Designing a minibinder against ribonuclease VapC

The target is the bacterial ribonuclease VapC: MTYLLDTSVVAELRKGSRANPHLRAWFAALAPDAIVLSVLTIGEVRRGIERVRRRDPAAAKALDRWLRRLLVDHGDRIVGIDRQVAEEWGRLNVPDPLPVIDGLLAATATVHGLVLATRNVGDVARSGAEVVNPFEA

The starting binder is: MTKEQEKKGEEFVEQSVKDLKGKSEKEIDNALKLYKTFYQGIIDVSDEEFDKLTDRVRKKLNQ

In silico complex, binder last:
Amino acid sequence: MTYLLDTSVVAELRKGSRANPHLRAWFAALAPDAIVLSVLTIGEVRRGIERVRRRDPAAAKALDRWLRRLLVDHGDRIVGIDRQVAEEWGRLNVPDPLPVIDGLLAATATVHGLVLATRNVGDVARSGAEVVNPFEA
Amino acid sequence: MTKEQEKKGEEFVEQSVKDLKGKSEKEIDNALKLYKTFYQGIIDVSDEEFDKLTDRVRKKLNQ
């Protein structure tokens, strides 16, 4: 089983031992190659780092190092938005559109045969993508 | 290592042992590979220092 993590899951994992215990148990059971990330999630993480930088530059530098390590170690499993994903996005936004980022993540999961791991199952419930909420048992 | 890094490292070891208790050796190996990718940067330690932390996790799980 291979999962596409959204930003809510990545942000919670960054809490380490303070992360949600259901998420930690779920994460501890994964195979080594079970995690895929979207370029969209990387972009949202970078945006969050830049928000931190405005008020706490030292904390932002630590987050820079963390993100750089993630990109080096996980780069082969970061997927972009190509024509197939864009077309799937178009299909799932009729008749009722989703929030744009959520729709693109759902489309990415569908095209690549991934299960979307997210805190907010409701935001993507009508997308047809397979979804799990690892914050709950 | 700073005091903050030591504290985070101790918390990582304690929590990892709890989360991995009762798992097979293969499952433990799998989890520790993912932990390196996602948790080493949080603790903000070198590869060598992180390897010592995961060695401690394995030792405690074998007790």

All structures here are computed, and every verdict on binding is a prediction rather than a measurement.

What does Q15W+K33E+Y35F+G41M do to the starting binder, our first baseline? On the target, these residues touch S17 and R24 (Q15), P32 (K33), F27 and A28 (Y35), and, faintly, W66 and R69 (G41). Predicted affinity decreases sharply. The variant cannot be placed reliably on the target, and no single swap can be blamed.

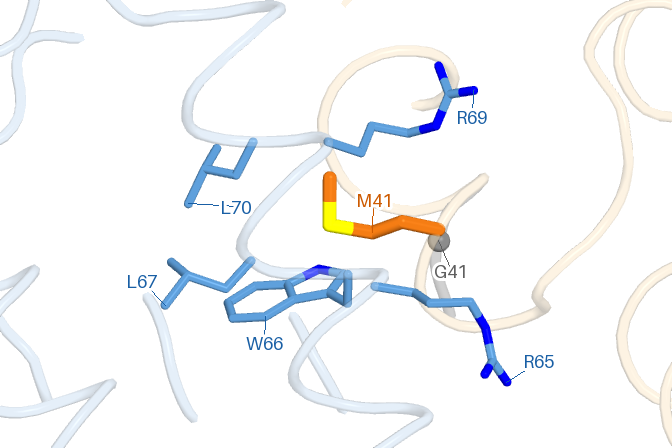
G41M, laid onto the earlier pose, near target R65, W66 and R69, with the old side chain gray, the new one orange and target residues blue. Each close-up shows one of several predicted models, with close polar atoms joined by dashes; a bond that most other predictions lack is treated as absent in the text.

How about G41F alone, in the binder's second helix, where glycine only grazes target W66 and R69? It is predicted to weaken binding greatly. No dependable pose emerges, perhaps because a large ring lacks room among the present neighbours.

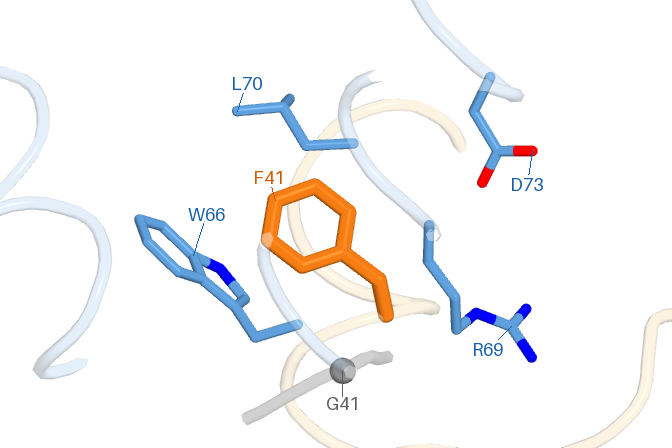
G41F with target W66, R69, L70 and D73.

What happens with L34F, when the leucine nestles among target F27, L30, P32 and I35? This is a far poorer predicted binder, with no clear docking position. Both side chains are hydrophobic, so shape may be the issue: a flat, rigid ring cannot fill a hollow the way a branched leucine does.

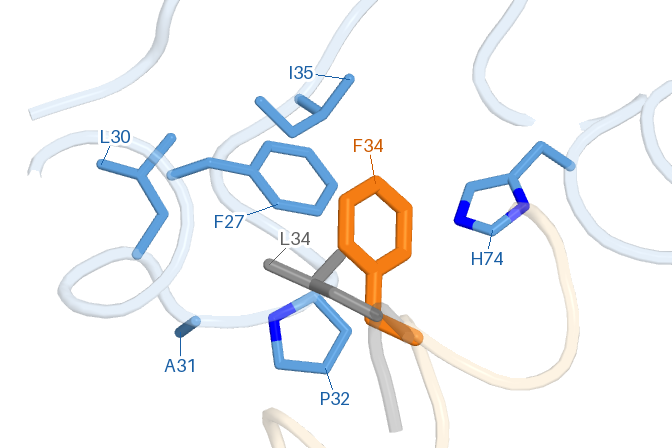
L34F with target F27, L30, P32 and I35.

And D19G+Y35L+Y39I+G41P? D19 forms a salt bridge with target R24, Y35 meets target F27 and A28, Y39 meets target G16 and F27, and G41 skims target W66 and R69. The set is expected to reduce affinity severely, and the pose becomes uncertain. Losing a charge pair and two rings could matter, as could putting glycine and proline into helices.

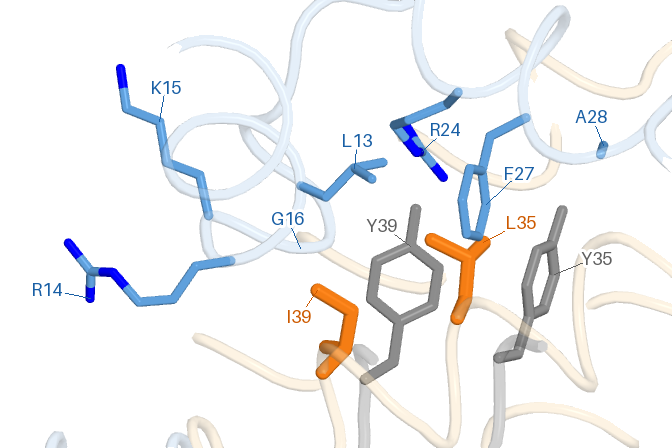
Y39I and Y35L with target G16, R24, F27 and A28.

What if D44L replaces the loop aspartate that pairs with target R65? The swap is predicted to impair binding. Leucine still rests against R65 but cannot complement its charge, the likely cost. Elsewhere, binder E11 gains a backbone hydrogen bond with target S17, while binder Y35 loses target A28.

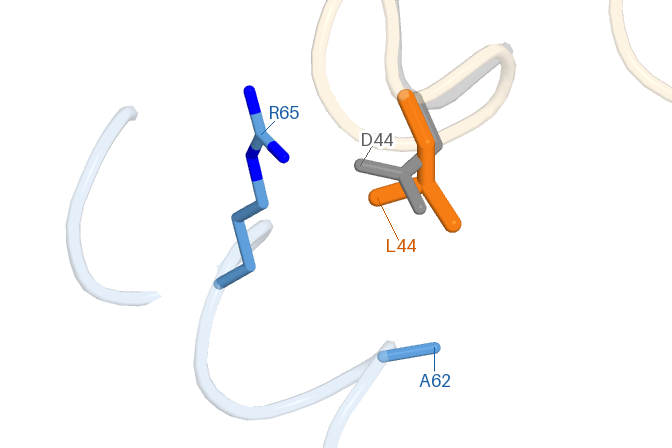
D44L with target A62 and R65.

Does L20I matter, at a first-helix leucine that just brushes target A28? Predicted binding is essentially unchanged. Isoleucine makes the same faint contact, so the target probably has little chance to tell them apart.

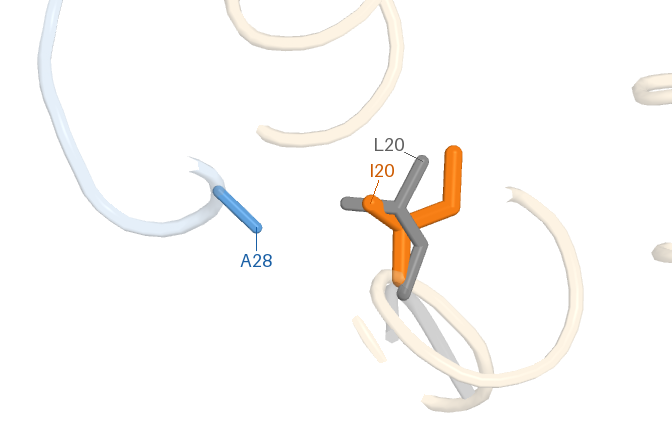
L20I with target A28.

What about E27Q, removing a charge from the binder's second helix where it scarcely reaches target A28? Predicted affinity increases, and this becomes the baseline. Q27 has no lasting contact with the target, and binder Q40 stops leaning on target R69, so the contacts do not explain the gain.

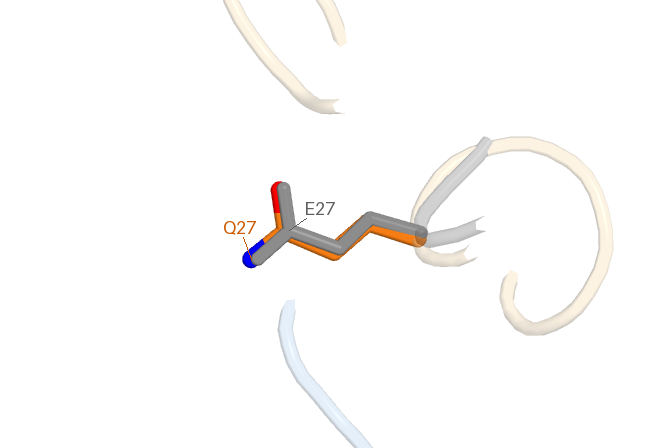
E27Q, with no target residue close enough to draw.

How does G41F fare on this baseline, where the glycine still lightly touches target W66 and R69? Again it is a much poorer predicted binder, lacking a trustworthy pose. E27Q has evidently done nothing to accommodate the ring.

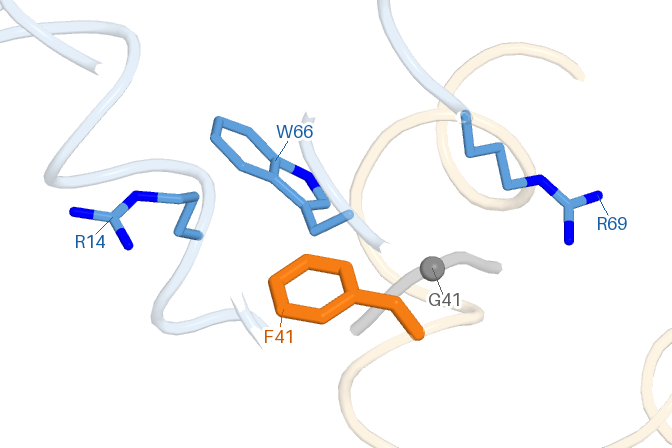
G41F with target R14, W66 and R69.

What does one added hydroxyl do in F38Y? The phenylalanine sits against target L13, F27, I35 and L70, with a backbone hydrogen bond to target W66. The swap is predicted to improve binding greatly and joins the baseline. Tyrosine keeps all of these except I35, and now both touches and hydrogen-bonds to target H74. Binder T37 trades H74 for target L70 and a hydrogen bond to target D73, and binder E11 gains a backbone hydrogen bond with target S17. Tyrosine probably suits this pocket because its ring covers the greasy part while its hydroxyl finds a polar partner.

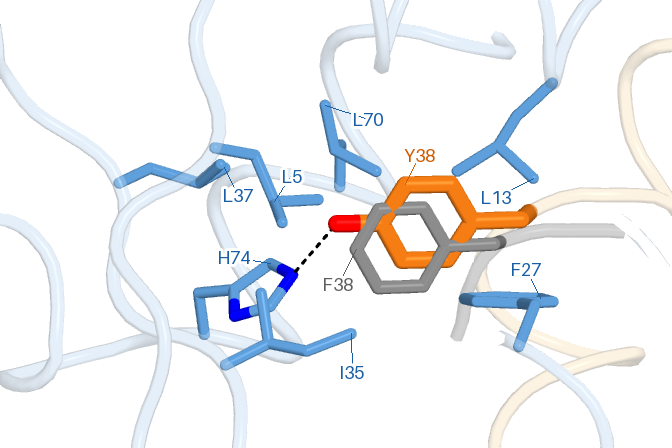
F38Y with target L13, F27, L70 and H74.

Now, what of K23F+G41F+I42S+T54L? Loop residue K23 touches target A28, G41 grazes target W66, I42 lies against target R14 and W66, and T54, in the third helix, has no regular target contact. The combination is expected to enhance affinity, and all four swaps are carried forward. F23 covers target A28 and A29, F41 lies against target R65, W66 and R69, S42 meets target K15, and L54 stays out of the interface. Binder K36 gains a backbone hydrogen bond with target R69, while Y38 loses its own with W66. Shrinking residue 42 may make room for the ring at 41, but Y38 is also new since G41F was tried alone, and no swap here can take individual credit.

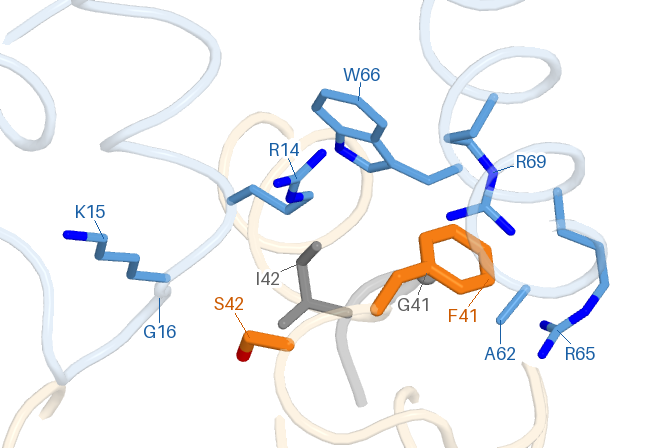
G41F and I42S with target R14, K15, R65, W66 and R69.

What follows from E11D, which shortens a first-helix glutamate salt-bridged to target R18? Predicted affinity holds about level. Aspartate loses the bridge and only skims target S17, suggesting that this charge pair contributes little.

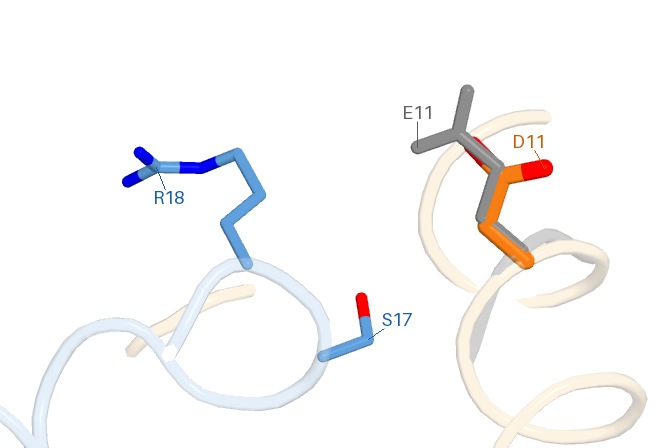
E11D with target S17 and R18.

Where does L20M+N30I+T37H+Y38F lead? On the target, L20 brushes A28, N30 touches A31 and P32, T37 meets L70 and bonds to D73, and Y38 fills its pocket and bonds to H74. The set is predicted to impair binding heavily, leaving no credible pose. Undoing F38Y probably contributes, but earlier designs docked with F38, so the other swaps likely share the blame.

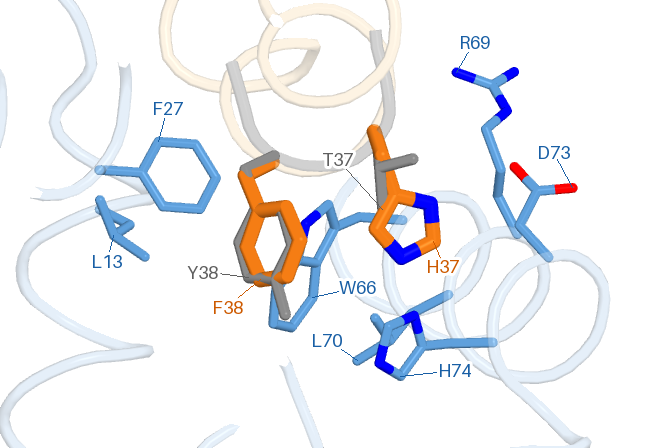
Y38F and T37H with target F27, L70, D73 and H74.

What about N30M by itself, at the asparagine beside target A31 and P32? It is predicted to weaken binding. Methionine keeps both partners, but target A28 loses binder A31 while regaining binder Y35, and binder S42 leaves target K15. The longer side chain may nudge the helix, though the contacts give no firm explanation.

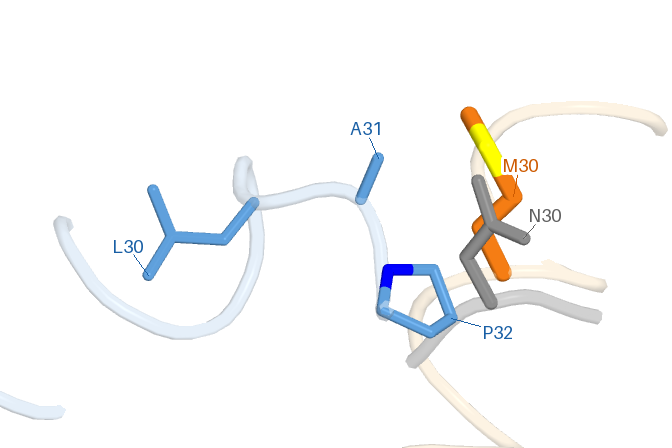
N30M with target L30, A31 and P32.

Does L20I behave differently now, with the leucine still at the fringe of target A28? Once more, predicted binding hardly moves. Isoleucine keeps the faint touch, and although binder L34 loses target I35 and binder Y35 loses target F27, those shifts seem to cost little.

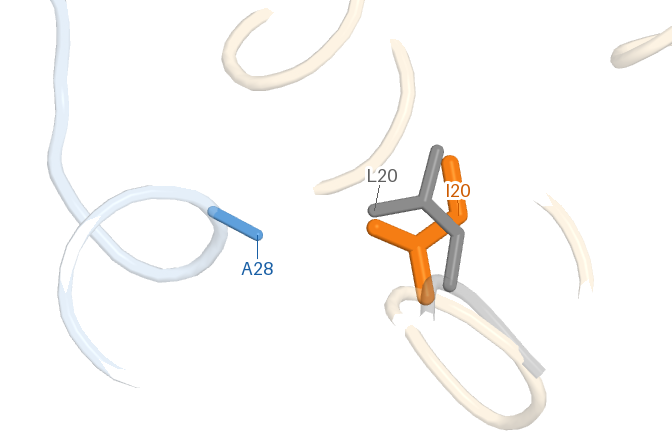
L20I with target A28.

What would F12A+F23Y+L34F+Y38G do? F12 grazes target S17, F23 covers target A28 and A29, L34 sits among target F27, L30, P32 and I35, and Y38 reaches target L13, F27, L70 and H74. Predicted affinity decreases steeply, and the binder finds no settled position. Glycine would empty the tyrosine's pocket, and L34F has already fared badly alone, so both are plausible causes.

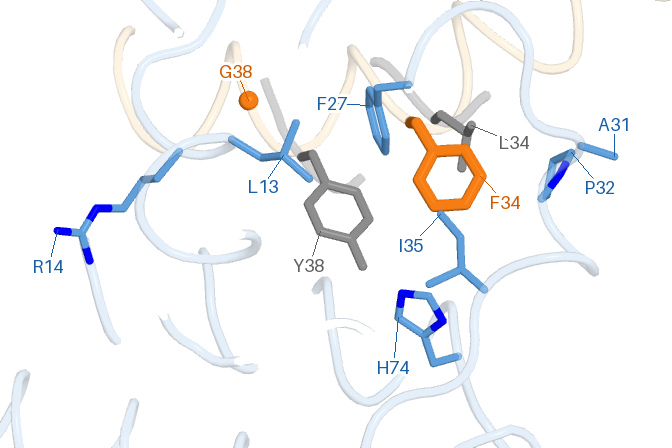
L34F and Y38G, laid onto the earlier pose, with target L13, F27, P32, I35 and H74.

And E11V, which removes the charge facing target R18 altogether? The change is predicted to be roughly neutral for binding. Valine just brushes target S17, and binder S42 loses target K15. As with aspartate, the salt bridge appears dispensable.

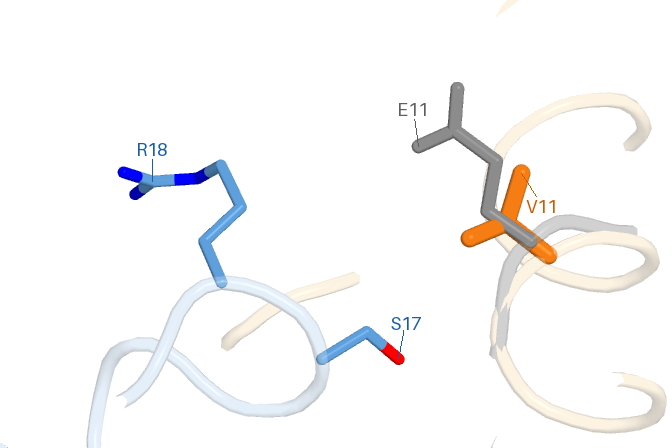
E11V with target S17 and R18.

What happens when A31R puts arginine in place of the binder alanine that rests on target A28? It is expected to reduce affinity markedly. Arginine hydrogen-bonds to the backbone of target A28 and A29, and binder Y38 and F41 gain contacts, but binder Q15, F23 and N30 lose target S17, A28 and A31, respectively. The bulky side chain probably disturbs a close fit that new hydrogen bonds cannot make up for.

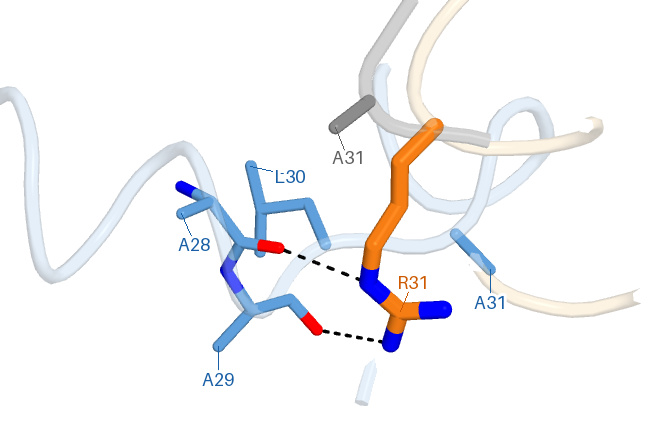
A31R with target A28, A29, L30 and A31.

How does arginine do in Q15R, where the glutamine lies against target S17 and R24? Predicted affinity stays much the same. R15 keeps its contact with S17 and hydrogen-bonds to its backbone, but brings a positive charge near R24, and the two effects may cancel. Binder E11 also settles against target R18, while binder Y39 loses target L13.

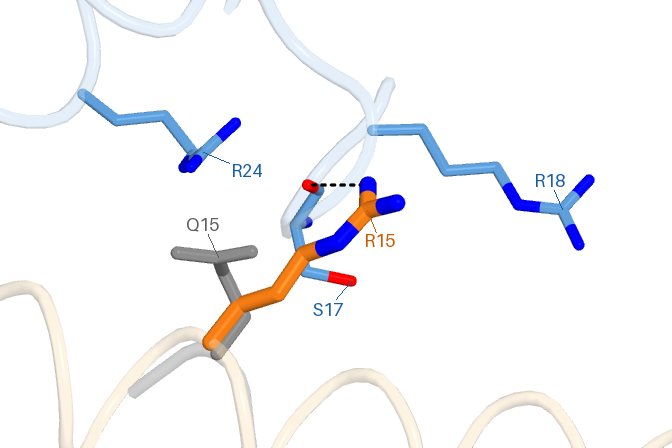
Q15R with target S17, R18 and R24.

The best design overall carries K23F+E27Q+F38Y+G41F+I42S+T54L and is a far better predicted binder than the start, with a confidently modelled interface: MTKEQEKKGEEFVEQSVKDLKGFSEKQIDNALKLYKTYYQFSIDVSDEEFDKLLDRVRKKLNQ

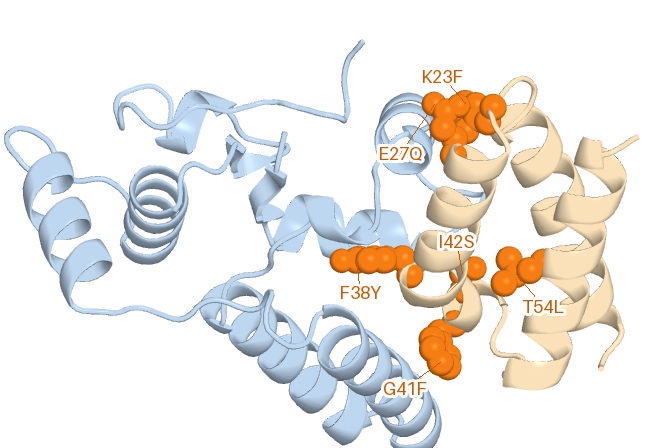
The final complex, with the target pale blue, the binder pale orange and the side chains that differ from the start as orange spheres.

So what does this target want? The predictions favor an interface carried by the binder's second helix. Position 38 does best with tyrosine, its ring against target L13, F27 and L70 and its hydroxyl available to target H74. Position 34 favors leucine over phenylalanine, 31 small alanine over arginine, and 30 asparagine over methionine. Binder Y35 and Y39 flank target F27, and binder T37 bonds to target D73, though none was changed alone.

Around this core, the predictions favor an acid at binder position 44, facing target R65, and glutamine over glutamate at 27. The salt bridges from binder D19 to target R24 and binder D47 to target R69 remain, their individual worth untested. Phenylalanine at 41 is favored only in company, here with Y38, F23, S42 and L54. Positions 11, 15 and 20 tolerate the single swaps tried. What the predictions advise against is extra bulk at 31 or 34, a lone ring at 41, and giving up the charge at 44.